Editing a nanobody against apicomplexan GCN5

Our target was the histone acetyltransferase GCN5 from Apicomplexa, specifically its bromodomain, a fold known for recognizing acetylated lysine. The site was a surface of helices and adjoining loops, where aromatic and aliphatic side chains lay among charged and polar ones.

The target sequence was: MHHHHHHSSGRENLYFQGHKEVQLKDQILGVLDYLEKQQSAWPFLKPVSLSEAPDYYDIIKEPTDILTMRRKARHGDYKTKEDFGIELKRMFDNCRLYNAPTTIYFKYANELQTLIWPKYEAI

The starting binder, a nanobody of 120 residues, was: QVQLQESGGGLVQPGGSLRLSCAASGSGFTFIIMGWYRQDPGKGRELVALIWLDGDTYYAGSVKGRFTISRDNAKNTVYLEMSSLKPEDTAVYYCNAVARDPNGEHEPFWGQGTQVTVSS

Predicted complex (target, then binder):
Amino acid sequence: MHHHHHHSSGRENLYFQGHKEVQLKDQILGVLDYLEKQQSAWPFLKPVSLSEAPDYYDIIKEPTDILTMRRKARHGDYKTKEDFGIELKRMFDNCRLYNAPTTIYFKYANELQTLIWPKYEAI
Amino acid sequence: QVQLQESGGGLVQPGGSLRLSCAASGSGFTFIIMGWYRQDPGKGRELVALIWLDGDTYYAGSVKGRFTISRDNAKNTVYLEMSSLKPEDTAVYYCNAVARDPNGEHEPFWGQGTQVTVSS
């Protein structure tokens, strides 16, 4: 910044940090765009409905879903790739905690996590 | 057993409109989710839109504002109104349903697909 900044090192750090934050946001949104398109993604698209799973929020204390993560990404809530990765993994872990291993939901969590993880790692 | 039959595809000019329909049949099944995926040659299927039994919807970002999904629960039929069509919307559109059987188990089913081509 060439106006009211006092130290060049501080100005350069703010510039590079702003650039990295825009790049990270776009990369996270890209991962979420790819994820939502998958035919196994429908259980994860939006918050779990109480009408379908009345006890869900008694068991799952840190819920999340693709729509929620997209909103957070647009708001800039993920400061690092790892912050996003924790929440992304938690979405799949929540599904496997709540649902029996024989359910299609459990199978889809495994399928999606396997599919998306290389794209997440490439951020 | 469950069957899904799509109709309404075709050739349309850019900026045009089409309406897709998909009728589901299957005694003893409840169609919890109905909707569409689409597939370009050589690529995987991607979500277009879904509608739940209670009328709640979800749209892929690329079609939001241009496509409208609706369903008639008495007929087990889902509709996709497509407007402002672009060449990028050219694909085979597959009807999809997630149905609950009498035992409460969920199972996905697919239609055979209907071609939509957006070209001059």

All structures and binding outcomes here were computed, not measured. Residues are numbered sequentially along each chain, without an antibody numbering scheme.

At the start, the binder used both its framework and its three variable loops, the CDRs. In the framework, Y37 and W110 rested against target Q39, and E46 formed a salt bridge with target K37. Binder L47 lay against target K37 and L45, with a hydrogen bond between its backbone and that of K37. From CDR1 and CDR3, I33 and V98 met target W42. In CDR2, W52 leaned on target K46, D56 paired with that lysine's charge, and Y58 covered target E36 and L45 while hydrogen bonding to E36. A script chose the edits and applied them to the best design so far, which we will call the incumbent.

Design 1. The binder was changed from P to I at position 108, in CDR3, and what followed was a large impairment of predicted binding. The proline had only grazed target Y108, yet with isoleucine the binder could not be placed confidently. So faint a contact hardly explained the loss. Proline restricts the backbone, and its value may have lain in shaping the loop or in fitting a tight space.

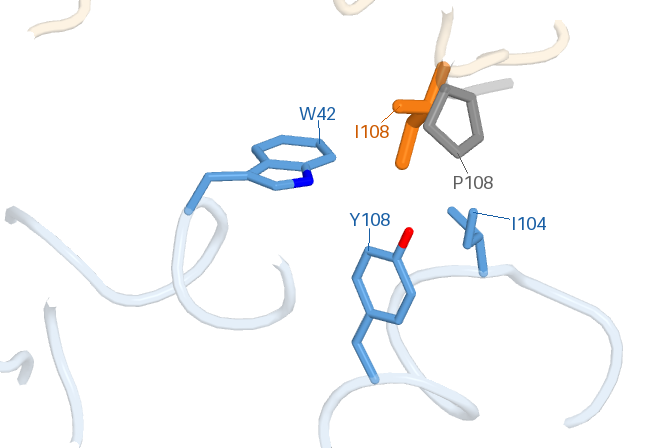
P to I at position 108, with the old side chain in gray, the new one in orange, and target W42, I104 and Y108 in blue. Only one of the repeated predictions is pictured each time, with dashes for its possible hydrogen bonds; only those that persist from model to model count as bonds in the text.

Design 2. After E to N at position 105, also in CDR3, binding was predicted to improve. Neither the glutamate nor the asparagine kept up any contact with the target, so direct contacts did not explain the gain. Removing a negative charge may have altered the loop's preferred shape or its electrostatics. This design became the incumbent, and N105 was carried forward.

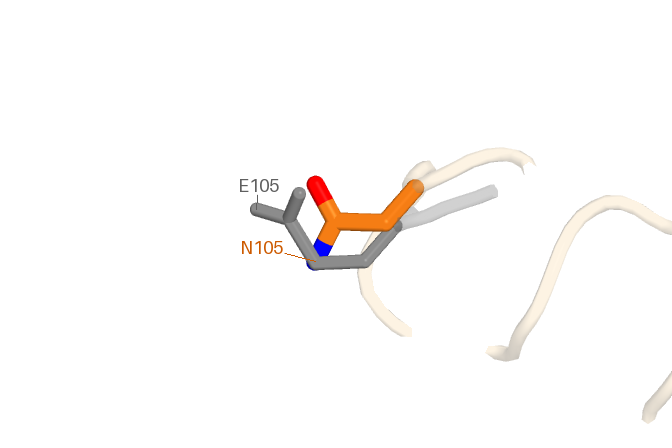
E to N at position 105, with no target residue near enough to be drawn.

Design 3. With D to K at position 54 in place, in CDR2, modelled binding was much weaker than for the incumbent. The aspartate had had no lasting partner, and the lysine merely brushed target S51. The losses came elsewhere: binder L47 gave up its backbone hydrogen bond and packing with target K37, and binder H106 no longer lay against target Y105. Reversing this charge may therefore have shifted the way the whole nanobody sat.

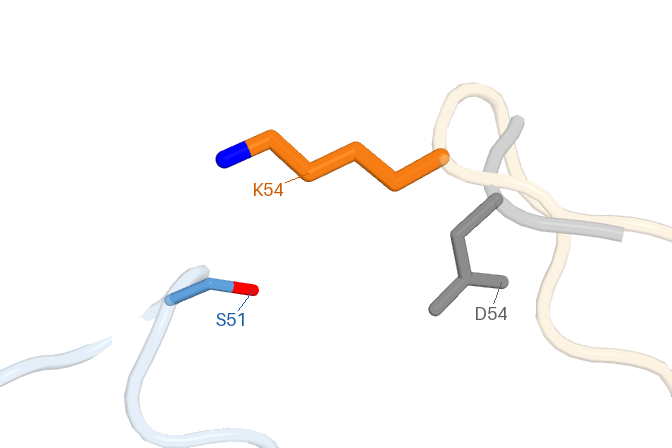
D to K at position 54, shown with target S51.

Design 4. When I to Q at position 32, in CDR1, was introduced into the incumbent, predicted binding declined sharply. The isoleucine had just reached target E52, and the glutamine made no consistent contact. That small difference left the result unexplained, though a branched, hydrophobic side chain may have helped support the loop that presented binder I33 to target W42.

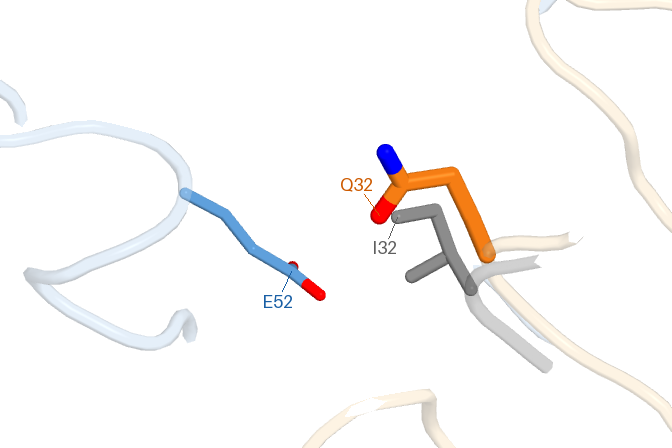
I to Q at position 32, shown with target E52.

Design 5. Under three edits, D to K at position 54 and T to N at position 57 in CDR2, and H to A at position 106 in CDR3, computed binding was far worse. Binder D54 and T57 had made no regular contact, whereas H106 had rested against target Y105 and hydrogen bonded to it. No reliable arrangement of the complex emerged. Losing the histidine ring was a plausible cause, but K54 had already done badly alone, so the blame could not be assigned to one edit.

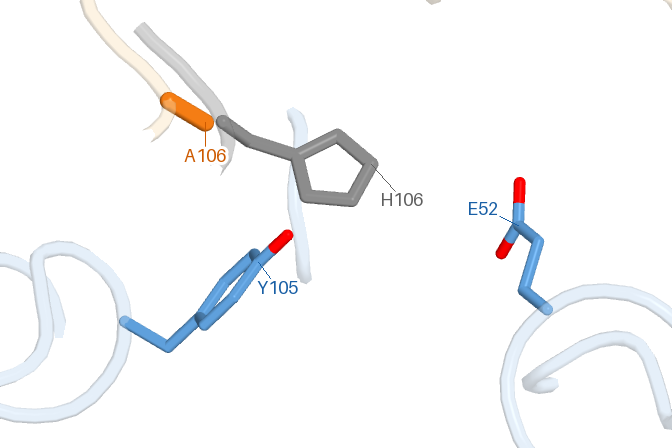
H to A at position 106, shown with target E52 and Y105.

Design 6. What W to Q at position 52, T to Y at position 57 and P to W at position 108 together produced was much weaker predicted binding. In CDR2, W52 had lain against target K46 while T57 had no steady partner, and in CDR3, P108 had met target I104. The variant's position on the target was uncertain. A tryptophan face suits the long, positively charged side chain of lysine, and glutamine offers no such surface. Still, the proline was replaced too, and the effects could not be separated.

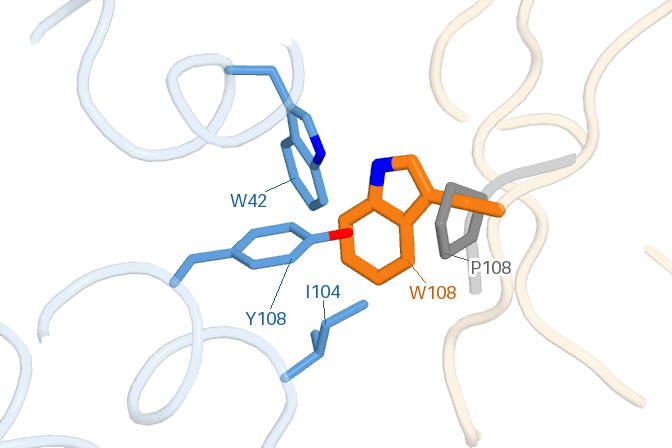
P to W at position 108, with the variant laid onto the earlier design's pose beside target W42, I104 and Y108.

Design 7. The binder was changed by L to V at position 50 and T to N at position 57, in CDR2, and R to E at position 100, in CDR3. What followed was an enhancement of predicted binding. Binder L50 had lightly touched target W42 and L45, and the shorter valine reached only L45. Binder N57 gained a backbone hydrogen bond to target K46, while position 100 had no persistent contact before or after. The new bond was an attractive explanation, perhaps reflecting asparagine's greater backbone freedom, but no edit was tested alone. All three joined N105 in the new incumbent.

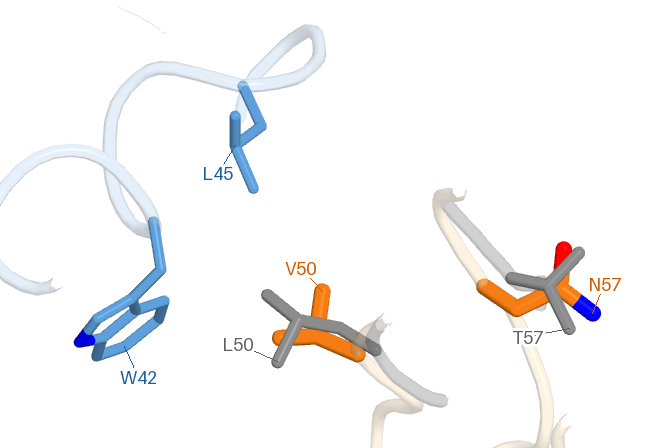
L to V at position 50 and T to N at position 57, shown with target W42 and L45.

Design 8. After H to A at position 106, this time alone, binding was predicted to be greatly reduced. This CDR3 histidine had nestled against target I104 and Y105 and hydrogen bonded to the tyrosine. With alanine, no convincing complex was found. Histidine supplies both a flat ring and polar nitrogens, a good match for tyrosine, and a methyl group presumably could replace neither.

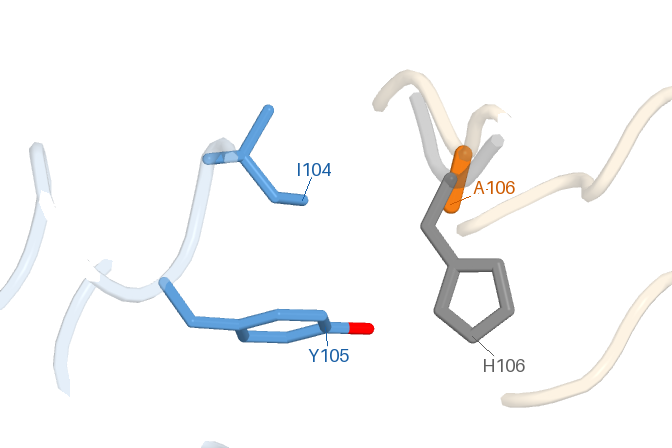
H to A at position 106, with the variant laid onto the earlier design's pose beside target I104 and Y105.

Design 9. With N to Y at position 57, Y to H at position 58 and V to I at position 98 in place, modelled binding was far weaker than for the incumbent. In CDR2, N57 had bonded through its backbone to target K46, and Y58 had spanned target E36, L45 and K46, hydrogen bonding to E36. In CDR3, V98 had sat against target W42. The variant had no dependable placement. Histidine may have fallen short of the glutamate, or isoleucine may have crowded the tryptophan, but any of the three edits could have contributed.

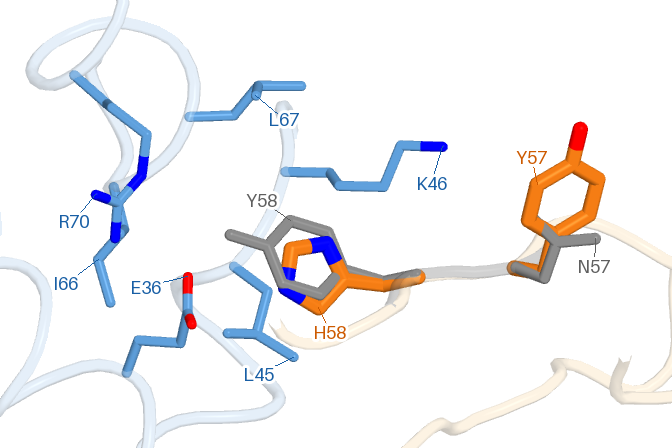
Y to H at position 58 and N to Y at position 57, laid onto the earlier design's pose, with target residues including E36, L45 and K46.

Design 10. When I to T at position 32 and I to P at position 33, in CDR1, were introduced with N to R at position 96, in CDR3, predicted binding declined steeply. Binder I32 had skimmed target W42 and Y105, and threonine skimmed target E52 instead. Proline kept the contact of position 33 with target W42. Arginine, like the asparagine, lay against target Q39, but directed its hydrogen bond to that residue's backbone. Elsewhere, binder D54 gained a hydrogen bond to target S51, while binder W52 lost its packing against target K46. The interface seemed to have rearranged unfavorably, with no single edit clearly responsible.

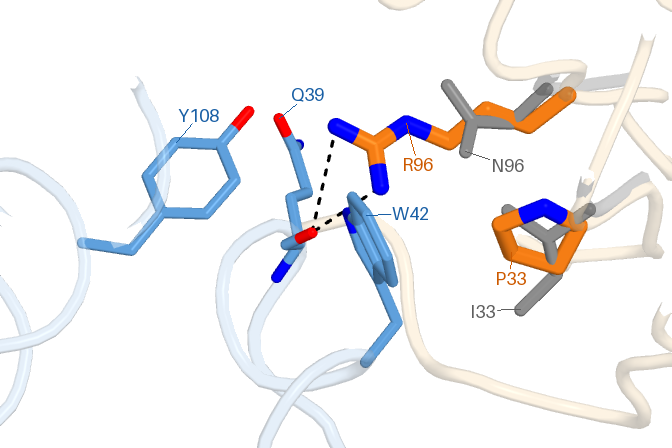
N to R at position 96 and I to P at position 33, shown with target Q39, W42 and Y108.

Design 11. Under Y to S at position 58, in CDR2, computed binding was much worse. The tyrosine had stretched across target E36, L45 and K46 and hydrogen bonded to E36, and the serine variant found no well-defined position. Serine keeps a hydroxyl, but holds it close to the backbone. The likely lesson was that this patch needed the ring, both for its surface and for its reach.

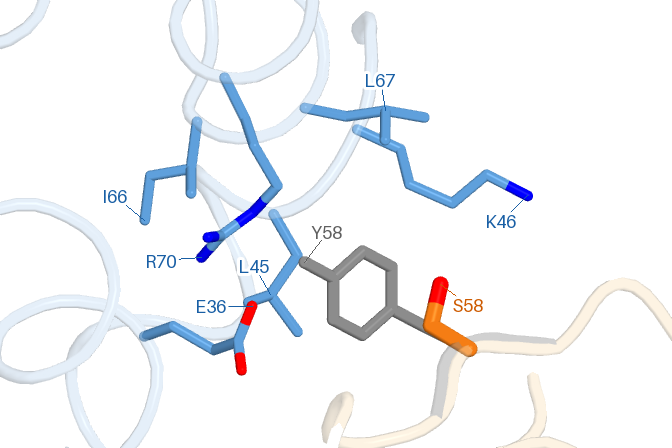
Y to S at position 58, laid onto the earlier design's pose, with target residues including E36, L45 and K46.

Design 12. What N to M at position 96 produced was essentially unaltered predicted binding. At the base of CDR3, the asparagine had touched target Q39 and hydrogen bonded to it. Methionine gave that up and settled against target W42, a natural partner for a flexible, sulfur-containing side chain. The hydrophobic contact apparently made up for the polar one. The incumbent stayed, and so did N96.

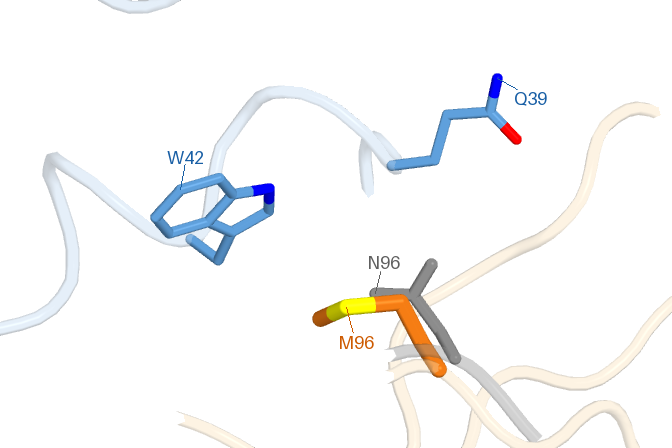
N to M at position 96, shown with target Q39 and W42.

Design 13. The binder's CDR2 was changed by D to S at position 54, D to N at position 56 and Y to K at position 58, and a severe impairment of predicted binding followed. Binder D54 had grazed target S51, D56 had formed the salt bridge with target K46, and Y58 had covered target E36, L45 and K46. No trustworthy complex resulted. The edits removed two negative charges and added a positive one near a target lysine, which was probably unfavorable, although losing the tyrosine might have been enough.

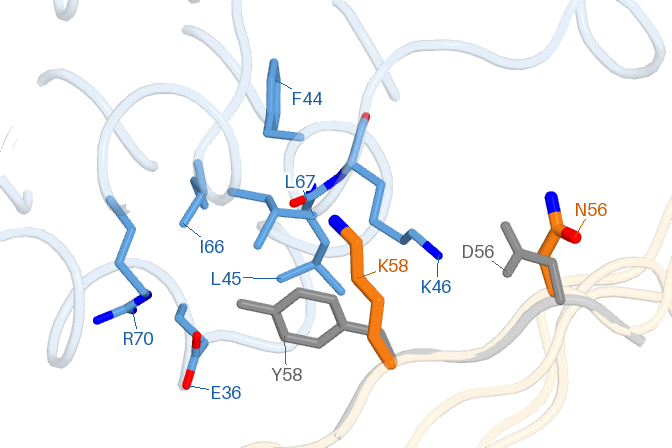
Y to K at position 58 and D to N at position 56, laid onto the earlier design's pose, with target residues including E36, L45 and K46.

Design 14. After P to M at position 108, in CDR3, binding was expected to be much reduced. The proline had made only glancing contact with target Q39, I104 and Y108, and methionine left the binder's placement unresolved. A flexible side chain had now fared as badly as branched isoleucine, strengthening the inference that proline mattered for its compactness or its hold on the backbone.

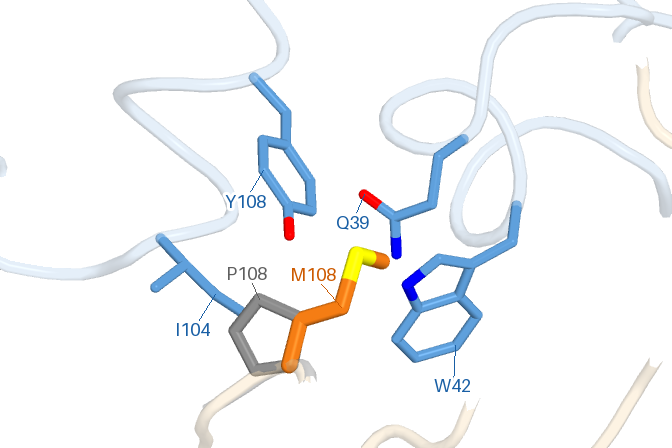
P to M at position 108, laid onto the earlier design's pose beside target Q39, W42, I104 and Y108.

Design 15. With D to Y at position 56 in place, in CDR2, modelled binding was far weaker than for the incumbent. The aspartate had paired with target K46, and the tyrosine variant could not be positioned with confidence. An aromatic ring can interact well with lysine, but binder W52 already supplied one. Losing the negative charge, adding bulk, or both probably accounted for the drop.

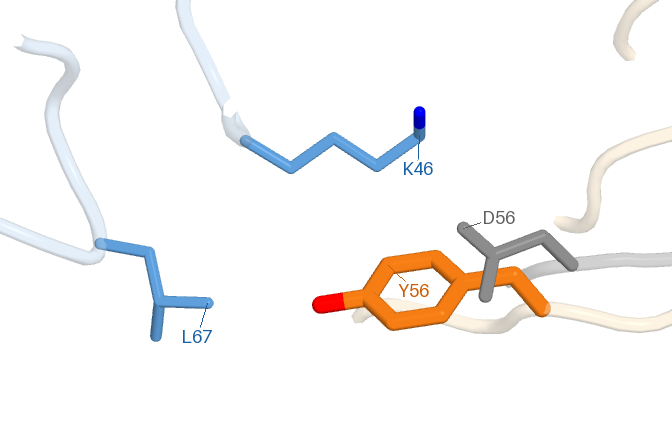
D to Y at position 56, shown with target K46 and L67.

Design 16. When N to G at position 96 was introduced into the incumbent, predicted binding declined greatly. Glycine removed the CDR3 side chain that had met and hydrogen bonded to target Q39, and no clear binding arrangement remained. Since methionine had been tolerated without that bond, the likelier causes were an unfilled space or a loosened backbone at the base of the loop.

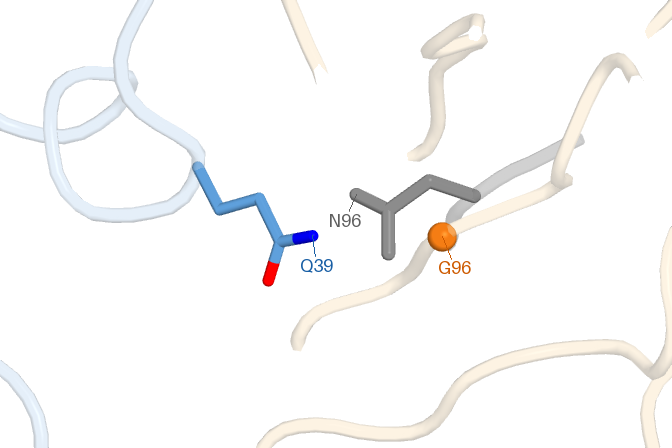
N to G at position 96, shown with target Q39.

The best design overall was design 7, with a confidently modelled interface and far better predicted binding than the start. It carried L to V at position 50, T to N at position 57, R to E at position 100 and E to N at position 105.

Its sequence was: QVQLQESGGGLVQPGGSLRLSCAASGSGFTFIIMGWYRQDPGKGRELVAVIWLDGDNYYAGSVKGRFTISRDNAKNTVYLEMSSLKPEDTAVYYCNAVAEDPNGNHEPFWGQGTQVTVSS

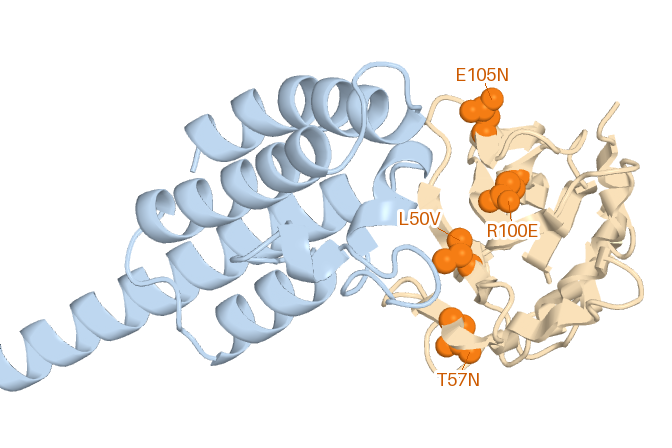
The whole final complex, with the target in pale blue, the binder in pale orange, and the side chains that differ from the start as orange spheres.

So what did this target want from a binder? In CDR2, the predictions favored a tyrosine at position 58 to span target E36, L45 and K46, and a small acidic side chain at 56 to pair with K46. Binder W52 and the backbone of N57 also engaged that lysine, and W52 hydrogen bonded to target E52, though neither position was edited alone. In CDR3, they favored histidine at 106 against target I104 and Y105, proline at 108, asparagine over glutamate at 105, and asparagine or methionine at 96 to reach target Q39 or W42.

Hydrophobic I33 and V98 on the binder met target W42, but were changed only alongside other residues. Framework Y37 and W110 against target Q39, and framework E46 and L47 against target K37, were never edited, so their importance was inferred from contacts alone. The predictions argued against shrinking binder positions 58, 96 or 106 to very small residues, and against tyrosine at 56, lysine at 54, glutamine at 32 or a larger hydrophobic residue at 108. Those last three positions had little contact with the target, so the predictions also favored care with residues that may hold a loop in place.